# An antibody Fv against a Methanobrevibacter winged helix-turn-helix protein

The binder covered a mixed surface on a winged helix-turn-helix protein from Methanobrevibacter. Helices presented valine, leucine and isoleucine beside a glutamate and a lysine, while adjoining strands and loops added further charged groups.

Target sequence: MDNSVKYILKSSYRVRVLQAIGHDVKTPSQIAKDSSVLNNHISRTLRQLYENDLIELINPEMHCGRLYRLTEKGLVVLSIINNESVQ

Starting Fv: VH: QVQLQQSGPRLVRPSQTLSLTCAISGDSMSPDITIWSWIRQSPSRGLEWLGRTLYLTQWLNDYAVSVKSRITVNPDTSRNQFTLQLNSVTPEDTALYYCARGVFLGSASIFVYWGQGTLVTVSS VL: QSALTQPASVSGSPGQSITISCTGTSSVVLGYGDISWYQQHPDKAPKVLLYDVSKRPSGVSSRFSGSKSGNTASLTISGLQAEDQADYHCSSWKRPVTYVFGGGTKLTVL

The two are predicted to dock like this:
């Protein structure tokens, strides 16, 4: 059993954030807007995804705002979520 | 420990289908989010990833653009193995073929366990 | 015609440090955190040395280190030993799902 998929499916916030990032690079503010997840939940949701290796920072050494994207693992999880929407 | 044992023909005629099998021992093929890949190596192109199958609640397949019209990778959990089929081969498909088990580690996956390699020659 | 460019060969003497480069091409620009390196001895399958640019899997000697600057990744082998004589391949992952390899570098230990 894959704990990453089971973990993600237990929270609509995690699913919506993965879908909101998709194949793009986004800031936390853009992710909150696109996922409709309230700002007071977005940081925790991003941390949960980051700790499970589903998202990554593409500019960790820069002093710019944080830019996130899905990892390869995150993209695989996203494909299952989108394909499993029928059943 | 985990071992990958390859089998299949070493000579294939042009236009035929190249079929290889990779048998896994020391672990089950069905652990979620483990990647089963085929990679080939030739002097002219070096290492070349061909495609994969992986299980995450269902089997998913991804294929390299260069071969996606001709390739199929199939899991067979009952025999704890996976196969490569490459259709319509030409001499340019002559290569040393490897199967590999990958894992997600960080940003992208790496290929941790490899089979012994099978040199396949495509010629008349 | 490799998607990533590596020098064809490098050489060094025992005890020296050497560096092998891996540069993105017009078809593959190196991204952050998705560079890996493989060692391949003659007649053997490749073995992973580094992932995410610089991280070592368990069992890989600390003599192997990695870095990235711009579109070029580097593998450095310190304290060169005869057993380090092998081919070295860089690899990168390109979204959505494509694994690409450099052409490989033959390291000779003199």
């Amino acid at each position: 059993m894959d704990n990453s998929v089971k973990y993600i499916l237990k929270s609509s916030y995690r699913v919506r954030v993965l879908q909101a990032i998709g194949h793009d690079v986004k800031t936390p503010s853009q992710i909150a807007k696109d996922s409709s997840v309230l700002n007071n939940h977005i940081s925790r949701t991003l941390r949960q995804l980051y700790e499970n290796d589903l998202i990554e920072l593409i500019n960790p050494e820069m002093h710019c705002g944080r830019l996130y994207r899905l990892t390869e693992k995150g993209l695989v999880v996203l494909s299952i979520i989108n394909n499993e929407s029928v059943q | 420990q985990v071992q990958l044992q390859q089998s299949g023909p070493r000579l294939v005629r042009p236009s035929q289908t190249l079929s290889l099998t990779c048998a896994i021992s020391g672990d089950s093929m069905s652990p979620d989010i483990t990647i089963w890949s085929w990679i080939r190596q030739s002097p002219s192109r070096g290492l070349e990833w061909l495609g994969r199958t992986l299980y995450l609640t269902q089997w998913l397949n991804d294929y390299a653009v260069s071969v996606k019209s001709r390739i199929t990778v199939n899991p067979d959990t009952s025999r704890n193995q996976f196969t490569l089929q490459l259709n319509s081969v030409t001499p340019e498909d002559t290569a040393l073929y490897y199967c590999a088990r990958g894992v997600f580690l960080g940003s992208a996956s790496i290929f941790v366990y490899w089979g012994q390699g099978t040199l396949v020659t495509v010629s008349s | 015609q490799s998607a990533l460019t590596q020098p064809a060969s490098v050489s060094g003497s025992p005890g020296q440090s050497i560096t092998i480069s891996c540069t993105g091409t017009s078809s593959v620009v190196l991204g952050y955190g998705d560079i890996s390196w493989y060692q391949q001895h003659p007649d053997k399958a490749p073995k992973v040395l580094l992932y995410d640019v610089s991280k070592r899997p368990s069992g890989v000697s600390s003599r192997f280190s990695g870095s990235k600057s711009g579109n070029t990744a580097s593998l450095t082998i310190s304290g060169l030993q005869a057993e380090d004589q092998a081919d070295y391949h860089c690899s990168s992952w390109k979204r959505p799902v494509t694994y690409v390899f450099g052409g490989g570098t033959k390291l000779t230990v003199l």

All structures and binding effects described here were computed and would need confirming by experiment. Numbering is sequential along each chain and follows no antibody scheme. Binder residues are marked heavy or light, and unmarked residues belong to the target. Each variant was made from, and compared with, the incumbent, the best design up to that point.

## 1. Light G33N and W93F

Light Gly33 in CDR-L1 had no steady partner, while light Trp93 in CDR-L3 lay against Thr71, Glu72 and Leu75. The model indicated that the pair strengthened the interface, and the variant became the incumbent.

Light Asn33 hydrogen-bonded to Glu56, and light Phe93 touched only Glu72. Light Arg95 now reached Leu75, and light Tyr32 met Arg69. The new bond or the smaller ring may have helped, but neither was tested alone.

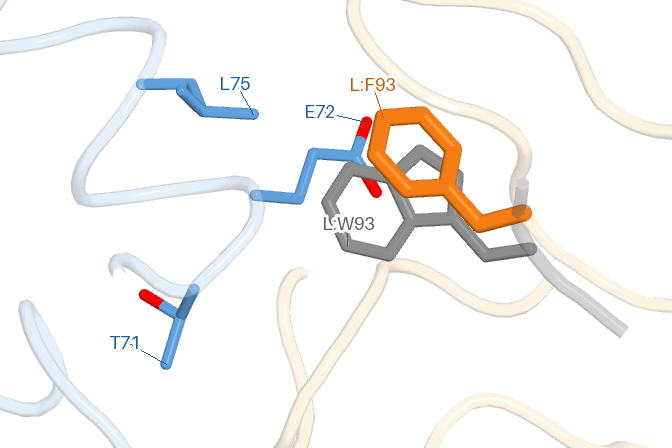
Light W93F, with the old side chain gray, the new one orange, and target Thr71, Glu72 and Leu75 blue. In every panel, a dashed line is a polar contact in that particular model; the text goes by what most predictions agree on, which may be fewer bonds.

## 2. Heavy F104Y and light F93W

Heavy Phe104 in CDR-H3 covered Glu72, Lys73 and Val76, and light Phe93 touched Glu72. Built from the incumbent, this variant was predicted to be the weaker binder.

Light Trp93 regained Thr71 and Leu75, but heavy Tyr104 lost Val76. The added hydroxyl may have drawn the ring off that nonpolar spot, or the tryptophan may have fitted less well.

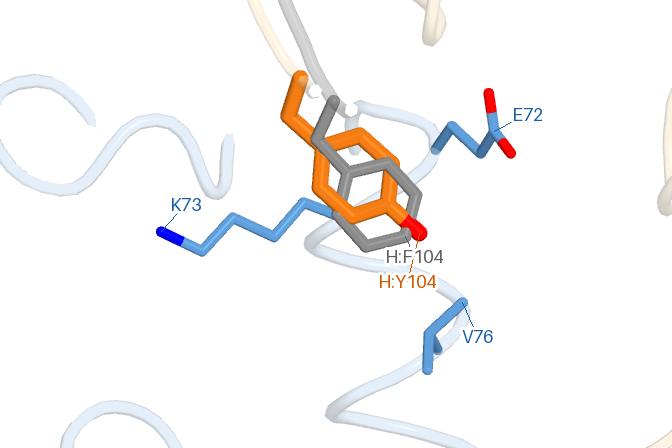
Heavy F104Y with target Glu72, Lys73 and Val76.

## 3. Heavy D32L and S109R

Heavy Asp32 in CDR-H1 grazed Met1, while heavy Ser109 in CDR-H3 hydrogen-bonded to Glu72 through both backbone and side chain. The predicted effect on affinity was strongly detrimental.

The model could not place the binder reliably. Despite its complementary charge, arginine was plausibly too long for a site where serine already reached the glutamate.

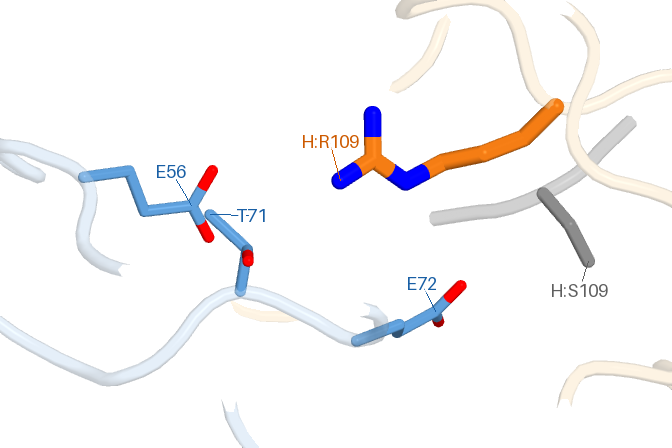
Heavy S109R with target Glu56, Thr71 and Glu72.

## 4. Heavy S107N and light N33R

Heavy Ser107 in CDR-H3 and light Asn33 both hydrogen-bonded to Glu56, and the serine also bonded to Glu72, backbone to backbone. These changes within the binder decreased its computed affinity.

Heavy Asn107 kept both bonds, whereas light Arg33 found no steady partner. Losing the light chain's hydrogen bond to Glu56 was a likely cost.

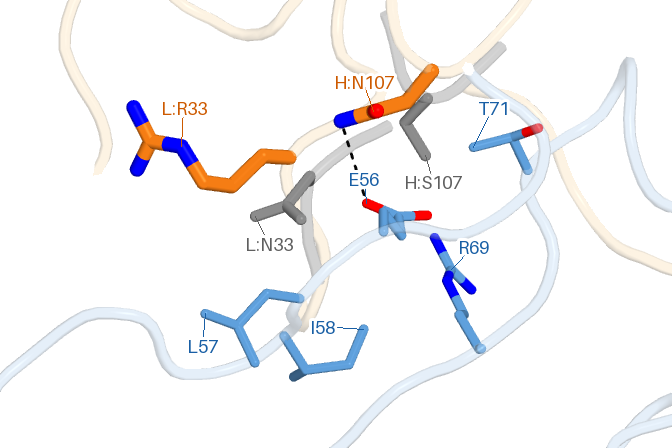
Heavy S107N and light N33R with target Glu56, Ile58 and Arg69.

## 5. Heavy L60Y, F104Q and S107Y

Heavy Leu60 in CDR-H2 rested on Ile80, heavy Phe104 covered Glu72, Lys73 and Val76, and heavy Ser107 bonded to Glu56 and Glu72. The substitutions were expected to weaken binding greatly.

No dependable complex emerged. Crowding at heavy 107 and lost nonpolar surface at heavy 104 were both possible causes.

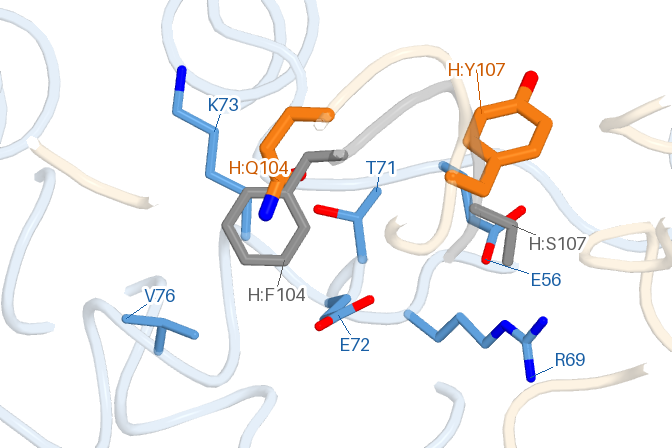
Heavy S107Y and F104Q with target Glu56, Glu72, Lys73 and Val76.

## 6. Heavy D32M, Q58W and S107H

Heavy Asp32 brushed Met1, heavy Gln58 in CDR-H2 just reached Ile80, and heavy Ser107 held Glu56 and Glu72. According to the model, the substitutions weakened the interface.

Heavy Met32 grazed Asp2, heavy Trp58 lay against Ile80, and heavy His107 preserved the serine's bonds. Apart from heavy Thr57 leaving Val5, the contacts offered little explanation.

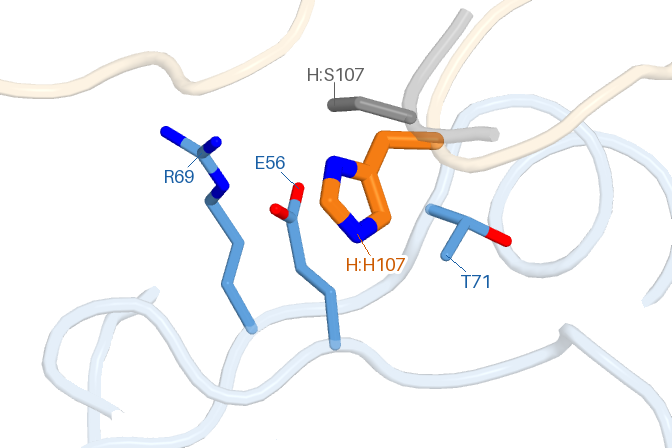
Heavy S107H with target Glu56, Arg69 and Thr71.

## 7. Heavy Q58L, F104W and S107D

Heavy Gln58 skimmed Ile80, heavy Phe104 spanned Glu72, Lys73 and Val76, and heavy Ser107 linked Glu56 and Glu72. The resulting variant was predicted to bind far more weakly than the incumbent.

Its position on the target was uncertain. An aspartate between two glutamates would probably have been repelled, although the larger ring could also have interfered.

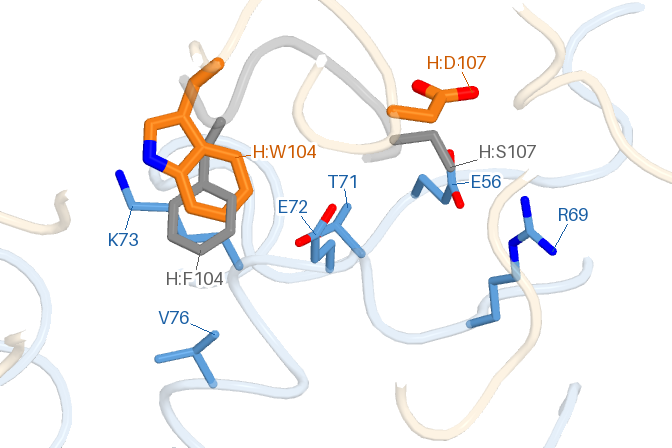
Heavy S107D and F104W with target Glu56, Glu72, Lys73 and Val76.

## 8. Light N33V and F93Q

Light Asn33 hydrogen-bonded to Glu56, and light Phe93 flanked Glu72. The computed effect on affinity was severely detrimental.

Light Val33 touched Glu56, but its side chain could not donate a hydrogen bond, and light Gln93 stayed beside Glu72. Heavy Ser107 also lost its bond to Glu56, while gaining contacts with Thr71 and Lys73. Covering a carboxylate while removing its donors was probably costly, and losing the aromatic ring may have added to the penalty.

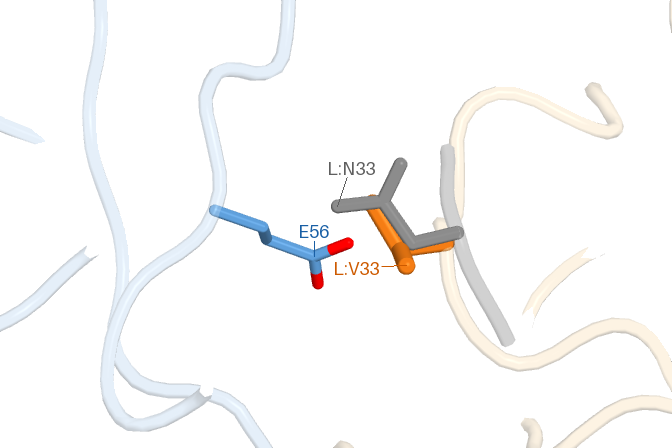
Light N33V with target Glu56, the old binder superimposed on the new pose.

## 9. Heavy R52H, L56Y and F104K

In CDR-H2, heavy Arg52 formed a salt bridge with Glu72, and heavy Leu56 touched Val5, Val76 and Ile80. Heavy Phe104 covered Glu72, Lys73 and Val76. The changes did not appreciably alter the binder's predicted affinity, and the incumbent stayed.

Heavy His52 had no steady partner, and heavy Lys104 only grazed Asp53. However, heavy Tyr56 hydrogen-bonded to Asp2 and Ser4 and lay against Lys73, Val76 and Val77, while light Tyr32 widened its contacts. These gains apparently offset the losses.

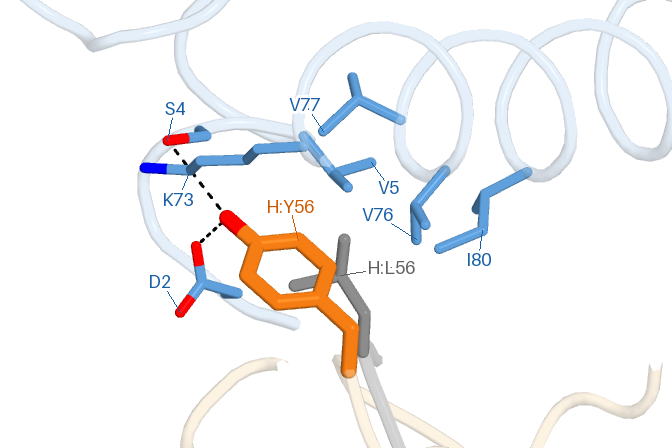
Heavy L56Y with target Asp2, Ser4, Lys73, Val76 and Val77.

## 10. Heavy R52W and S109Q

Both original residues held Glu72, heavy Arg52 by a salt bridge and heavy Ser109 by hydrogen bonds. The pair was expected to weaken binding sharply.

The model settled on no trustworthy arrangement. Because variant 9 had tolerated losing the arginine, the likelier cause was the missing serine or excess bulk at either site.

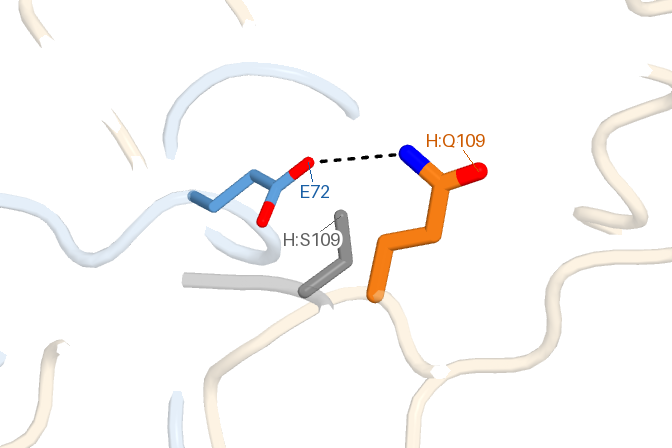
Heavy S109Q with target Glu72.

## 11. Heavy R52N and L60M, light R95Q

Heavy Arg52 paired with Glu72, and heavy Leu60 touched Ile80. Light Arg95 in CDR-L3 formed a salt bridge with Glu56, bonded to the Leu70 backbone, and lay against Leu75 and the like-charged Arg69. In the model, the substitutions weakened the interface.

Both new heavy residues disengaged, light Gln95 kept only Leu70 and Leu75, and the binder shifted. Removing both salt bridges probably loosened its anchoring.

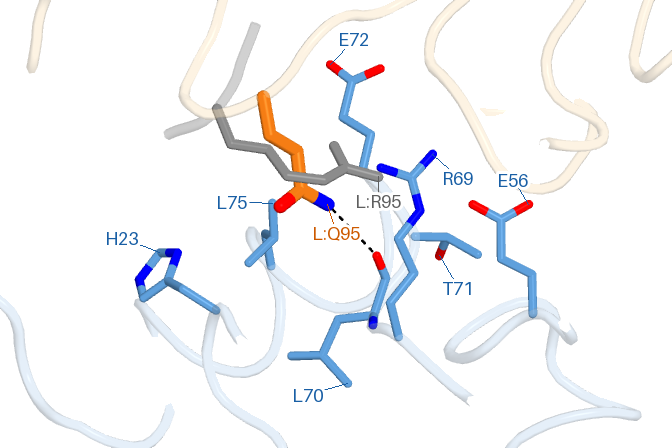
Light R95Q with target Glu56, Arg69, Leu70 and Leu75.

## 12. Heavy Q58Y and F104E

Heavy Gln58 lightly touched Ile80, and heavy Phe104 lay across Glu72, Lys73 and Val76. Relative to the incumbent, this variant was by far the weaker predicted binder.

Heavy Tyr58 rested on Ile80 and hydrogen-bonded to Asn83, but heavy Glu104 made no lasting contact, and heavy Leu56 and Thr57 left Val5. Since lysine had been tolerated at heavy 104, a negative charge near Glu72 was a likely problem.

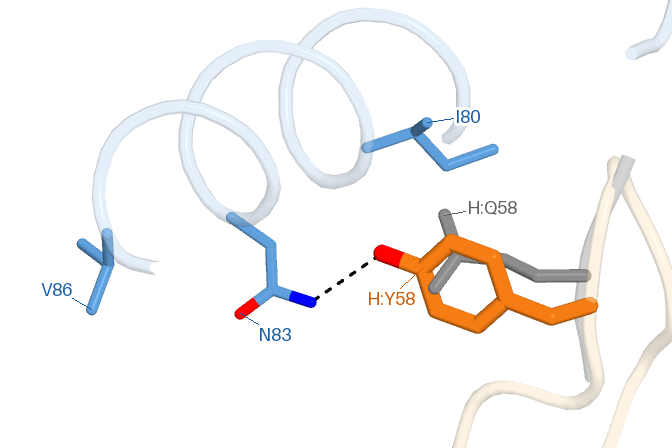
Heavy Q58Y with target Ile80, Asn83 and Val86.

## 13. Heavy L56M, S107A and A108G

Heavy Leu56 touched Val5, Val76 and Ile80, heavy Ser107 bonded to Glu56 and Glu72, and neighboring heavy Ala108 brushed Glu72. The changes increased the binder's predicted affinity, and this variant became the incumbent.

Heavy Met56 added Val77 to the leucine's contacts, heavy Ala107 kept the backbone bond to Glu72, and heavy Gly108 still grazed it. Glu56 lost its serine bond and its salt bridge with light Arg95. Fuller nonpolar packing or a slimmer CDR-H3 may have outweighed those losses.

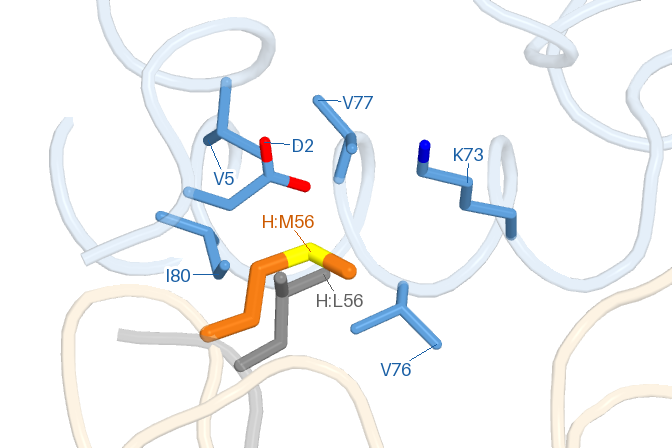
Heavy L56M with target Val5, Val76, Val77 and Ile80.

## 14. Heavy L105P and A107S, light F93W

Heavy Leu105 in CDR-H3 had no steady partner, heavy Ala107 bonded to the Glu72 backbone, and light Phe93 touched the same glutamate. The substitutions were expected to weaken binding.

Heavy Ser107 recovered Glu56, and light Trp93 recovered Thr71 and Leu75, yet heavy Leu54 and Phe104 both lost Val76. Heavy Pro105 made no steady contact but may have reshaped the loop.

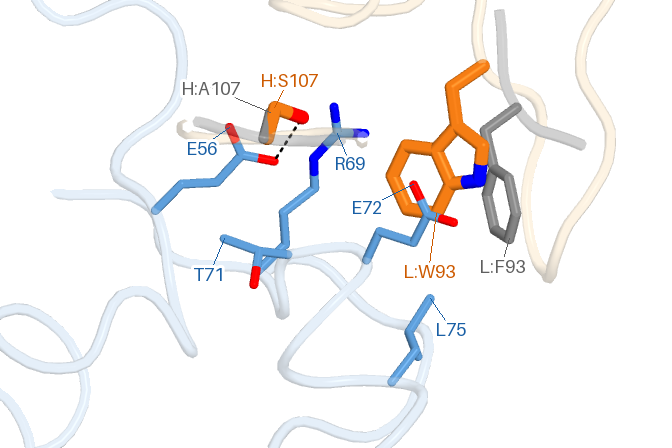
Heavy A107S and light F93W with target Glu56, Thr71, Glu72 and Leu75.

## 15. Heavy M56L and T57L, light D34A

Heavy Met56 covered Val5, Val76, Val77 and Ile80, heavy Thr57 touched Val5, and light Asp34 in CDR-L1 formed a salt bridge with Arg69. The model left the interface about as strong as before, so the incumbent was retained.

Heavy Leu56 reached the same residues, heavy Leu57 moved to Ile80, and light Ala34 lost the bridge. Either that bridge contributed little or new packing, including light Phe93 against Leu75, compensated.

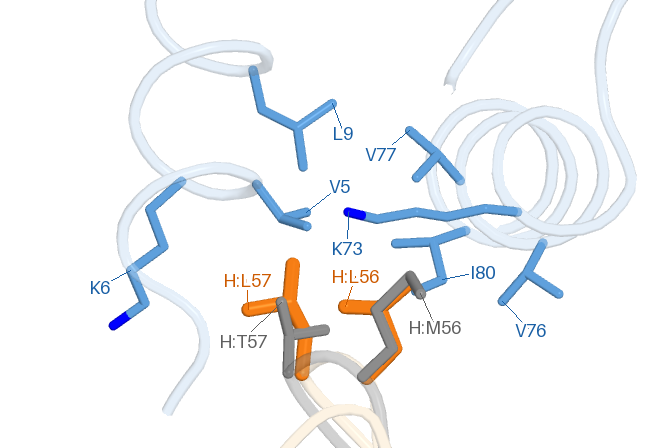
Heavy M56L and T57L with target Val5, Val76, Val77 and Ile80.

## 16. Heavy I33E and Q58R

Heavy Ile33 in CDR-H1 lay against Asp2, while heavy Gln58 by now had no steady contact. Built from the incumbent, this variant was predicted to be the stronger binder and replaced it.

Heavy Glu33 formed a salt bridge with Lys73 and hydrogen-bonded to the side chain and backbone of Ser4. Heavy Arg58 merely brushed Asn83, and the heavy Gly106 backbone gained a bond to Asp53. The contacts suggested that a carboxylate suited this polar corner, though the substitutions were not separated.

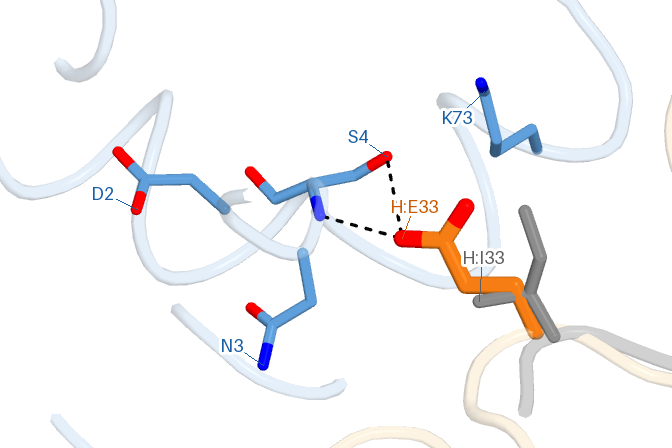
Heavy I33E with target Asp2, Asn3, Ser4 and Lys73.

## 17. Heavy I35T and light Y32V

Heavy Ile35 in CDR-H1 grazed Glu72, and light Tyr32 in CDR-L1 lay across Ile58 and Arg69. The modelled effect on affinity was detrimental.

Heavy Thr35 disengaged, and light Val32 reached only Ile58. Backbone bonds from heavy Gly106 to Asp53 and light Asn33 to Glu56 disappeared, although light Arg95 regained its salt bridge. Valine was perhaps too short to replace the ring.

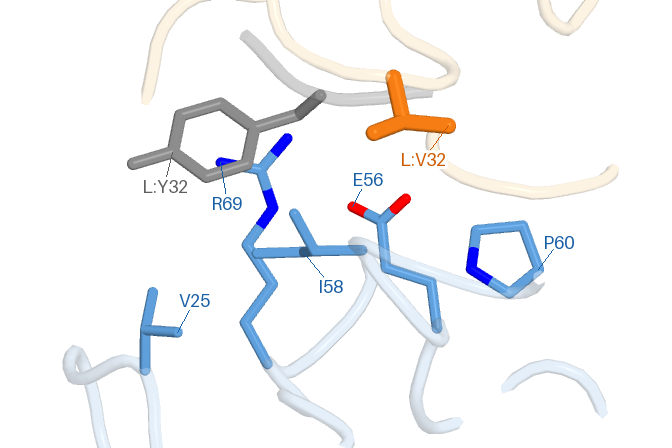
Light Y32V with target Glu56, Ile58 and Arg69.

## 18. Heavy T57M and G106Q

Heavy Thr57 touched Val5, and heavy Gly106 in CDR-H3 bonded through its backbone to Asp53. The changes lowered the binder's computed affinity.

Heavy Met57 added Lys6, and heavy Gln106 exchanged Asp53 for Tyr50. Meanwhile heavy Glu33 lost Ser4, and heavy Arg52 lost its bridge to Glu72. The longer side chains seemed to gain peripheral contacts at the expense of established polar ones.

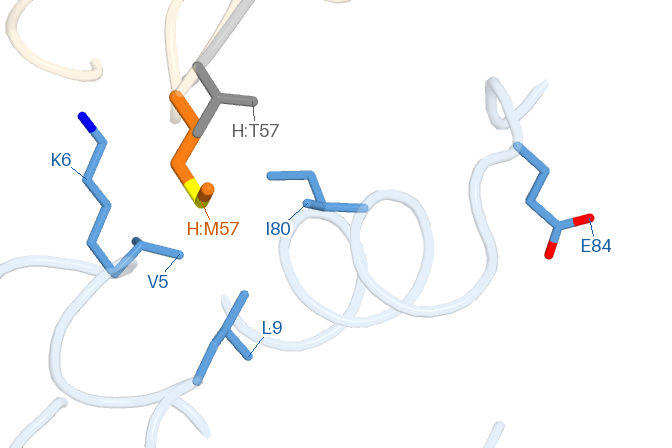
Heavy T57M with target Val5, Lys6, Leu9 and Ile80.

## What the target favored

Variant 16 was the best overall and was predicted to bind far better than the starting Fv. It carried heavy I33E, L56M, Q58R, S107A and A108G, with light G33N and W93F.

Final Fv: VH: QVQLQQSGPRLVRPSQTLSLTCAISGDSMSPDETIWSWIRQSPSRGLEWLGRTLYMTRWLNDYAVSVKSRITVNPDTSRNQFTLQLNSVTPEDTALYYCARGVFLGAGSIFVYWGQGTLVTVSS VL: QSALTQPASVSGSPGQSITISCTGTSSVVLGYNDISWYQQHPDKAPKVLLYDVSKRPSGVSSRFSGSKSGNTASLTISGLQAEDQADYHCSSFKRPVTYVFGGGTKLTVL

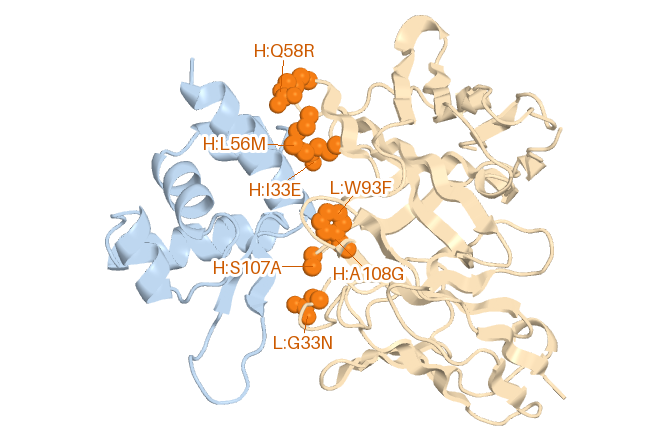
The final complex, with the target pale blue, the binder pale orange and side chains that differ from the start as orange spheres.

The predictions favored a close fit around Glu72: serine at heavy 109, a small residue at heavy 107 bonding through its backbone, a salt bridge from heavy Arg52, a hydrogen bond from light Tyr99, and phenylalanines at heavy 104 and light 93. Losing heavy Arg52 or Phe104 was tolerated only alongside tyrosine at heavy 56.

Beyond that center, they favored methionine or leucine at heavy 56 over Val5, Val76, Val77 and Ile80, glutamate at heavy 33 facing Ser4 and Lys73, a short donor at light 33 for Glu56, and an aromatic ring at light 32 over Ile58 and Arg69. They disfavored larger side chains at heavy 106, 107 and 109, and negative charge at heavy 104 or 107. Because every variant combined substitutions, each of these preferences remained an inference.